Student: The target is a DUF3347 domain-containing protein from Flavobacterium, with this sequence: MKKIIALFVIMLAFSVNATAQQKAASNQAVAQQQENYKVAAQKDLKALKEVVELEGTQEEAFMNLFTNKHQLLAMDLSQERKDILAQSIESKLTSTLTPEQNKKLATAPGLLKVLSH

The starting design is a 94-residue minibinder: SLIDRLINKAVKAFIDEASDILNKIRDEIINDPGMSAKRAHKLIRKLRSIKSKVKSVIQHFIKDVSPKQVIQLFQLIYFIDFLTEMLKKMLRAQ

Where do the two meet?

Tutor: Mostly along the target's helices. Binder helices 2 and 3 lie against a surface where the target's nonpolar L65, L72, M75, I84 and L85 mix with its polar N68, Q71, R81 and S88, beside a loop containing L77 and S78. Binder helices 1 and 2 also meet the target's N-terminal stretch, around V9 to F14. Every structure and effect on binding described here comes from computation rather than experiment.

Student: The first step is D81Y, in binder helix 3. What happens?

Tutor: It is predicted to be deleterious. The aspartate hydrogen-bonds to target N68, whereas the tyrosine variant cannot be placed reliably on the target. A bulky ring probably fits poorly where a short polar group meets an amide. The starting sequence remains the working design.

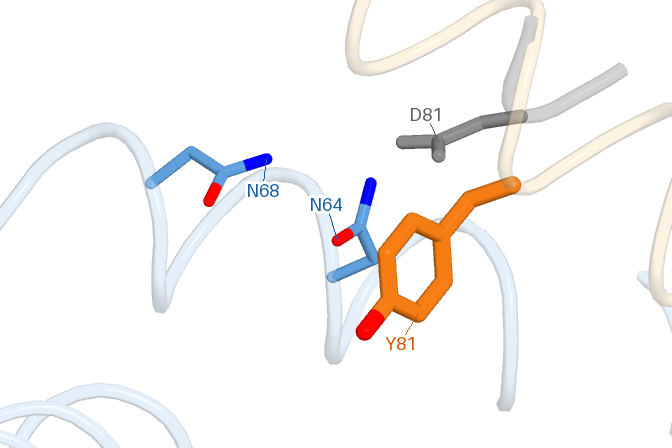
D81Y beside target N64 and N68, with the old side chain in gray, the new one in orange and target residues in blue. Each close-up shows one of several predicted models, with close polar atoms joined by dashes; the description keeps to bonds found in a majority of the models.

Student: What about Y78L, one turn back along that helix?

Tutor: The modelled interaction gets weaker, so Y78 stays. Its ring rests against target L65, S88 and I89, and it hydrogen-bonds to S88. With leucine the binding arrangement is uncertain, but a smaller side chain without a hydroxyl presumably cannot do both jobs.

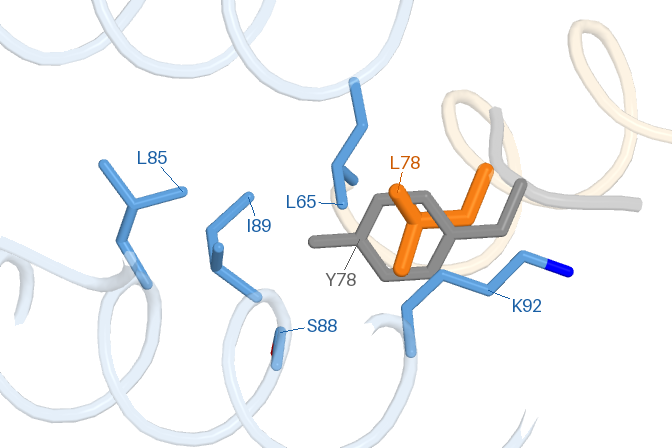
Y78L among target L65, L85, S88, I89 and K92.

Student: And K89T, toward the end of helix 3?

Tutor: That is predicted to be neutral, and it is not kept. The lysine lies against target T57, while threonine finds no lasting partner. Elsewhere, binder K63 stops packing against target D76. Neither contact seems to count for much.

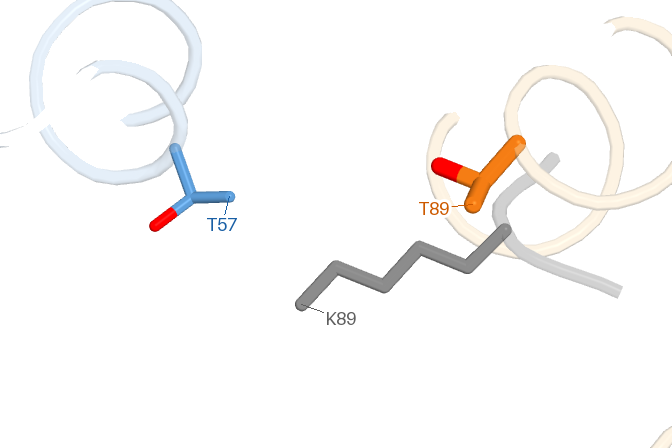
K89T near target T57.

Student: How does P67D fare, at the other end of helix 3?

Tutor: It is expected to hurt, so proline remains. P67 only grazes target E80, R81 and I84, and the variant has no dependable placement, so the contacts explain little. Aspartate might be repelled by target E80, or proline's rigidity might help shape the start of the helix.

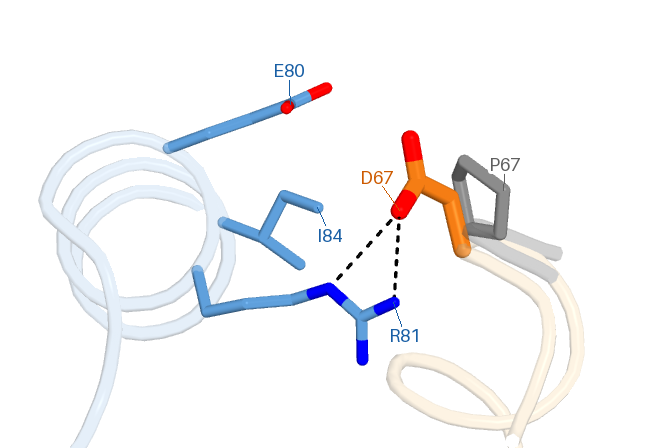
P67D with target E80, R81 and I84.

Student: What does reversing a charge with K63E do, in helix 2?

Tutor: The modelled interface improves greatly, and this becomes the working design. The lysine forms a salt bridge with target D76. Glutamate instead pairs with target R81, rests against target S78, and hydrogen-bonds to both that serine's side chain and its backbone. A carboxylate appears to suit this loop because hydrogen-bond donors and a positive charge lie close together there.

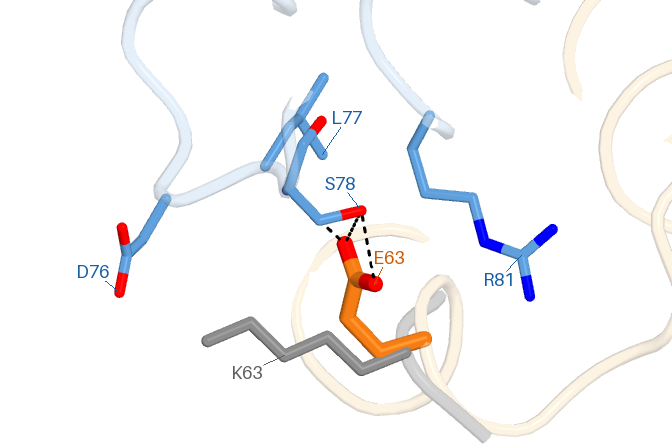
K63E alongside target D76, L77, S78 and R81.

Student: With E63 in place, what comes of F61Q in the same helix?

Tutor: It is expected to reduce affinity, and F61 is retained. The ring lies on target A6 and V9. Glutamine touches target A6 and I10 and adds a hydrogen bond to the backbone of A6. On such a nonpolar patch, that bond probably cannot repay the loss of the ring and the cost of taking an amide out of water.

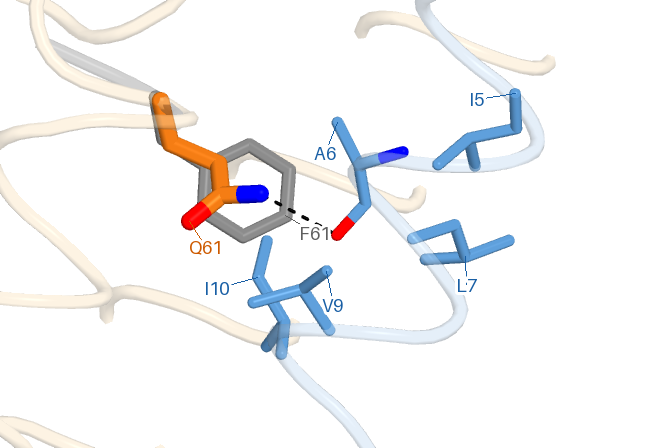
F61Q against target I5, A6, L7, V9 and I10.

Student: What about E17D, in helix 1?

Tutor: The modelled interface is about as good as before, so E17 stays. Glutamate only brushes target F14 and V16, and the shorter aspartate keeps the charge but makes no consistent contact. There seems to be little to lose.

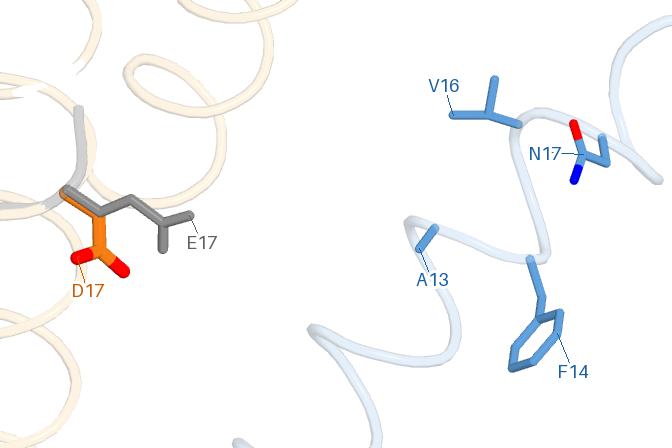
E17D near target A13, F14, V16 and N17.

Student: The next step returns to binder position 78 with Y78N. How does it do?

Tutor: The modelled interface deteriorates sharply, and tyrosine is kept. In the working design it contacts target L65, S88, I89 and K92, still hydrogen-bonding to S88. Asparagine yields no trustworthy arrangement. Since both a nonpolar and a polar replacement fall short, the site likely favors tyrosine's combination of reach, ring surface and hydroxyl.

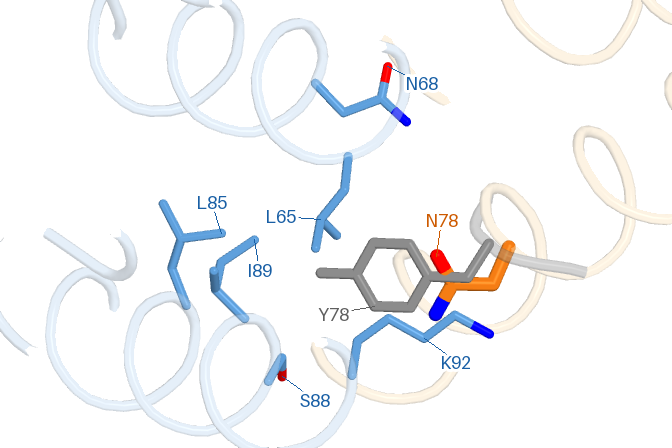
Y78N among target L65, N68, L85, S88, I89 and K92.

Student: And E63Y, in helix 2?

Tutor: That is predicted to be strongly deleterious, so E63 carries forward. The variant cannot be positioned with confidence. Tyrosine has no negative charge to pair with target R81, and its ring is probably ill-shaped to reproduce glutamate's hydrogen bonds with target S78.

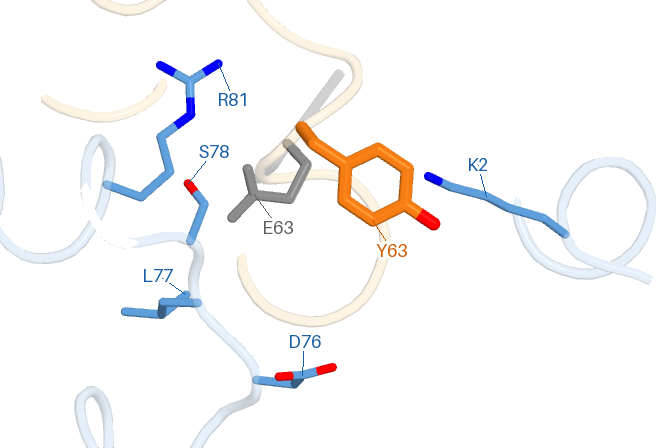
E63Y, with the variant laid onto the earlier design's pose, near target K2, D76, L77, S78 and R81.

Student: What follows from F74S, in helix 3?

Tutor: The modelled interaction gets much weaker, and F74 stays. Phenylalanine sits against a hydrophobic cluster formed by target L72, I84 and L85. No reliable complex emerges with serine, which is small and polar and would presumably leave that cluster uncovered.

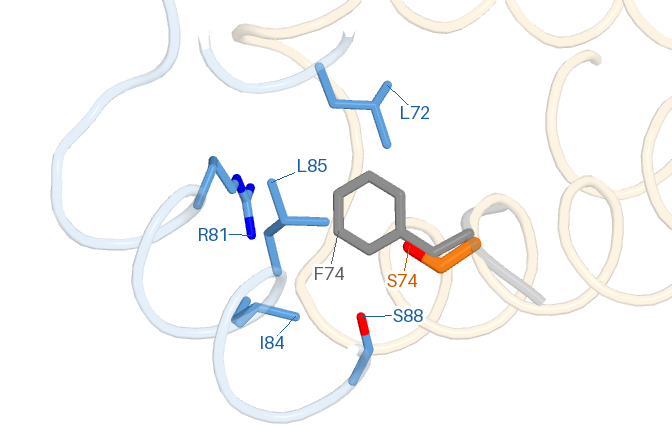
F74S, with the variant laid onto the earlier design's pose, beside target L72, R81, I84, L85 and S88.

Student: How about L6M, in helix 1?

Tutor: It is expected to make no real difference and is not adopted. Leucine has no persistent contact with the target, and methionine only just reaches target L7. Exchanging similar nonpolar side chains at this fringe appears to be tolerated.

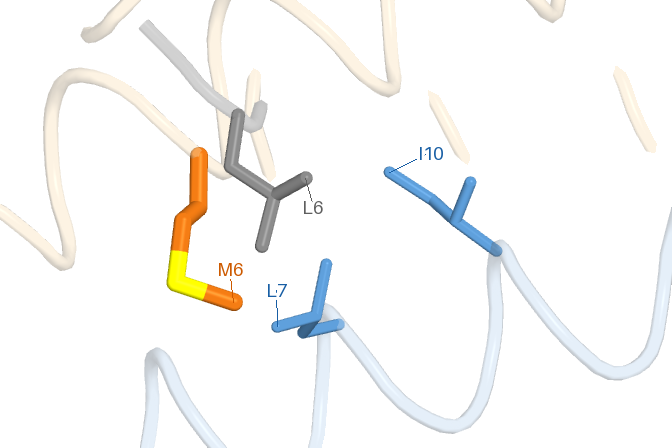
L6M near target L7 and I10.

Student: What does K89R do, back in helix 3?

Tutor: Predicted affinity hardly moves, so the working design keeps lysine. Arginine preserves the charge but only skims target T57, which lysine leans on. Together with the threonine result, this suggests that the position contributes little.

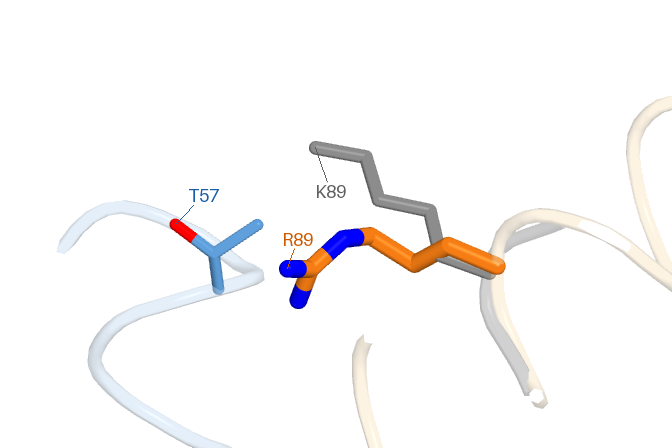
K89R beside target T57.

Student: And V70L, earlier in that helix?

Tutor: It is expected to hurt badly, and valine remains. Both side chains contact target R81 and I84, so the visible differences lie elsewhere. Binder I77 gains a contact with target L72, but binder E63 loses its packing and hydrogen bonds with target S78. The larger leucine may shift the binder enough to draw E63 off the loop. Even a conservative replacement can disturb another residue's interactions.

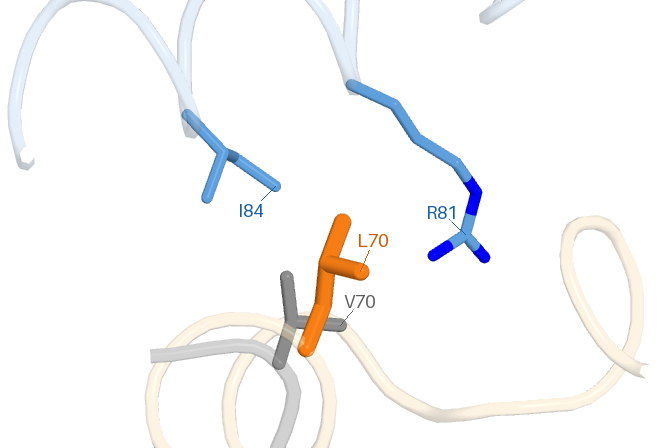
V70L against target R81 and I84.

Student: What happens with I62E, in helix 2?

Tutor: It is expected to reduce affinity substantially, so I62 is retained. Glutamate keeps this position's backbone hydrogen bond to target R81, lies against that arginine and hydrogen-bonds to target S78. However, binder E63 loses its own hold on S78, while binder I77 again gains target L72. The adjacent glutamates may repel each other and compete for the serine, so that the new bond displaces a better arrangement.

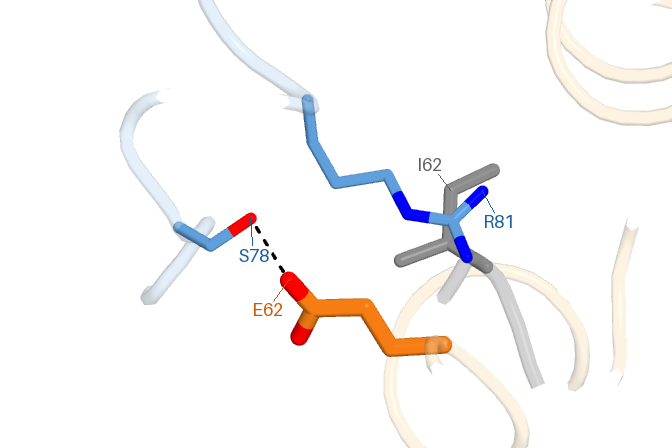
I62E, with the old binder laid onto the new pose, beside target S78 and R81.

Student: What is the effect of K55Q, also in helix 2?

Tutor: The replacement is predicted to be neutral and is left out. Lysine lies against target Q71 and hydrogen-bonds to it, whereas glutamine makes only glancing contact with target Q71 and M75. The lysine's bond seems to be worth little, perhaps because water can satisfy the same groups.

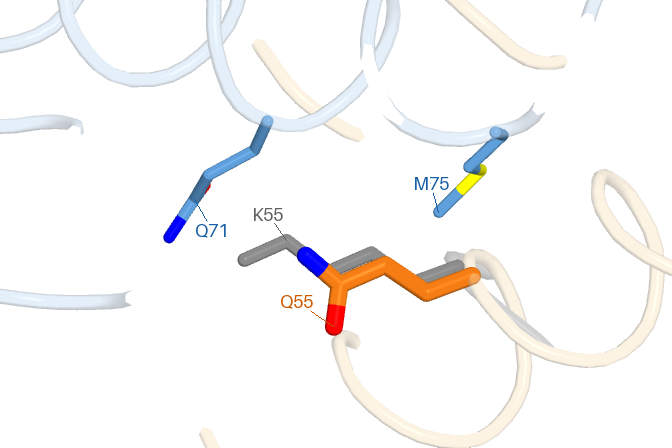
K55Q near target Q71 and M75.

Student: And K55F, at the same position?

Tutor: That is expected to enhance affinity, and it joins the working design. Phenylalanine gives up the hydrogen bond but spreads across target Q71, L72 and M75. In addition, binder K53 gains a hydrogen bond to the backbone of target A13, and binder I77 reaches target L72. The ring probably covers the leucine and methionine in a way that neither lysine nor glutamine can.

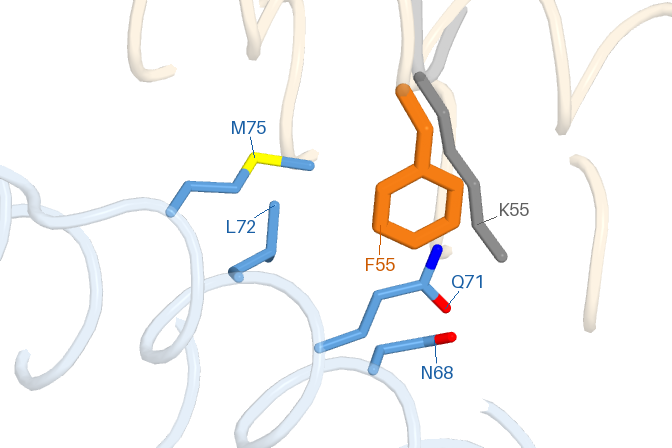
K55F with target N68, Q71, L72 and M75.

Student: Which design comes out best overall?

Tutor: The one carrying K63E and K55F, whose modelled interaction is far stronger than the starting design's and whose interface is predicted with confidence. Its sequence is: SLIDRLINKAVKAFIDEASDILNKIRDEIINDPGMSAKRAHKLIRKLRSIKSKVFSVIQHFIEDVSPKQVIQLFQLIYFIDFLTEMLKKMLRAQ

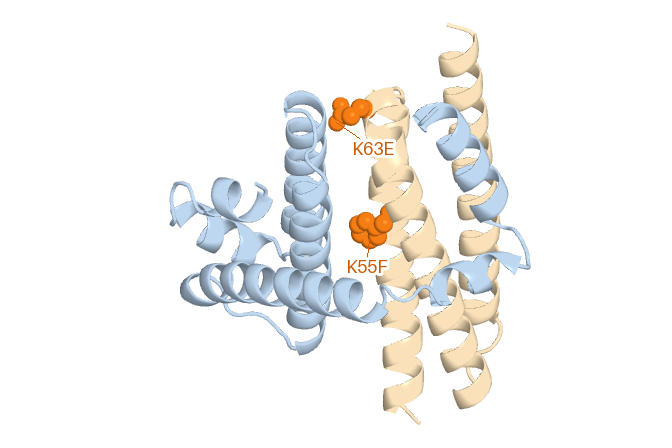
The whole final complex, with the target in pale blue, the binder in pale orange and the side chains that differ from the start as orange spheres.

Student: So what does this target want from a binder?

Tutor: The predictions favor aromatic side chains over its nonpolar patches: binder F74 on target L72, I84 and L85, binder F55 on target L72 and M75, and binder F61 on the N-terminal helix around target A6. At binder position 78 they favor tyrosine, which both covers target L65 and hydrogen-bonds to target S88.

They also favor acids in particular places. The largest predicted gain comes from glutamate at binder position 63, engaging target S78 and R81, while aspartate at binder position 81 suits target N68. Near the target loop, the binder does best keeping I62, P67 and the compact V70.

The predictions argue against trading those rings for smaller or more polar side chains, putting tyrosine at binder position 63 or 81, enlarging position 70 to leucine, or adding an acid at 62 or 67. Binder positions 6, 17 and 89 look tolerant of the replacements tried. A new hydrogen bond alone is no assurance of a better modelled interface, as it has to be weighed against the packing and neighboring bonds it displaces.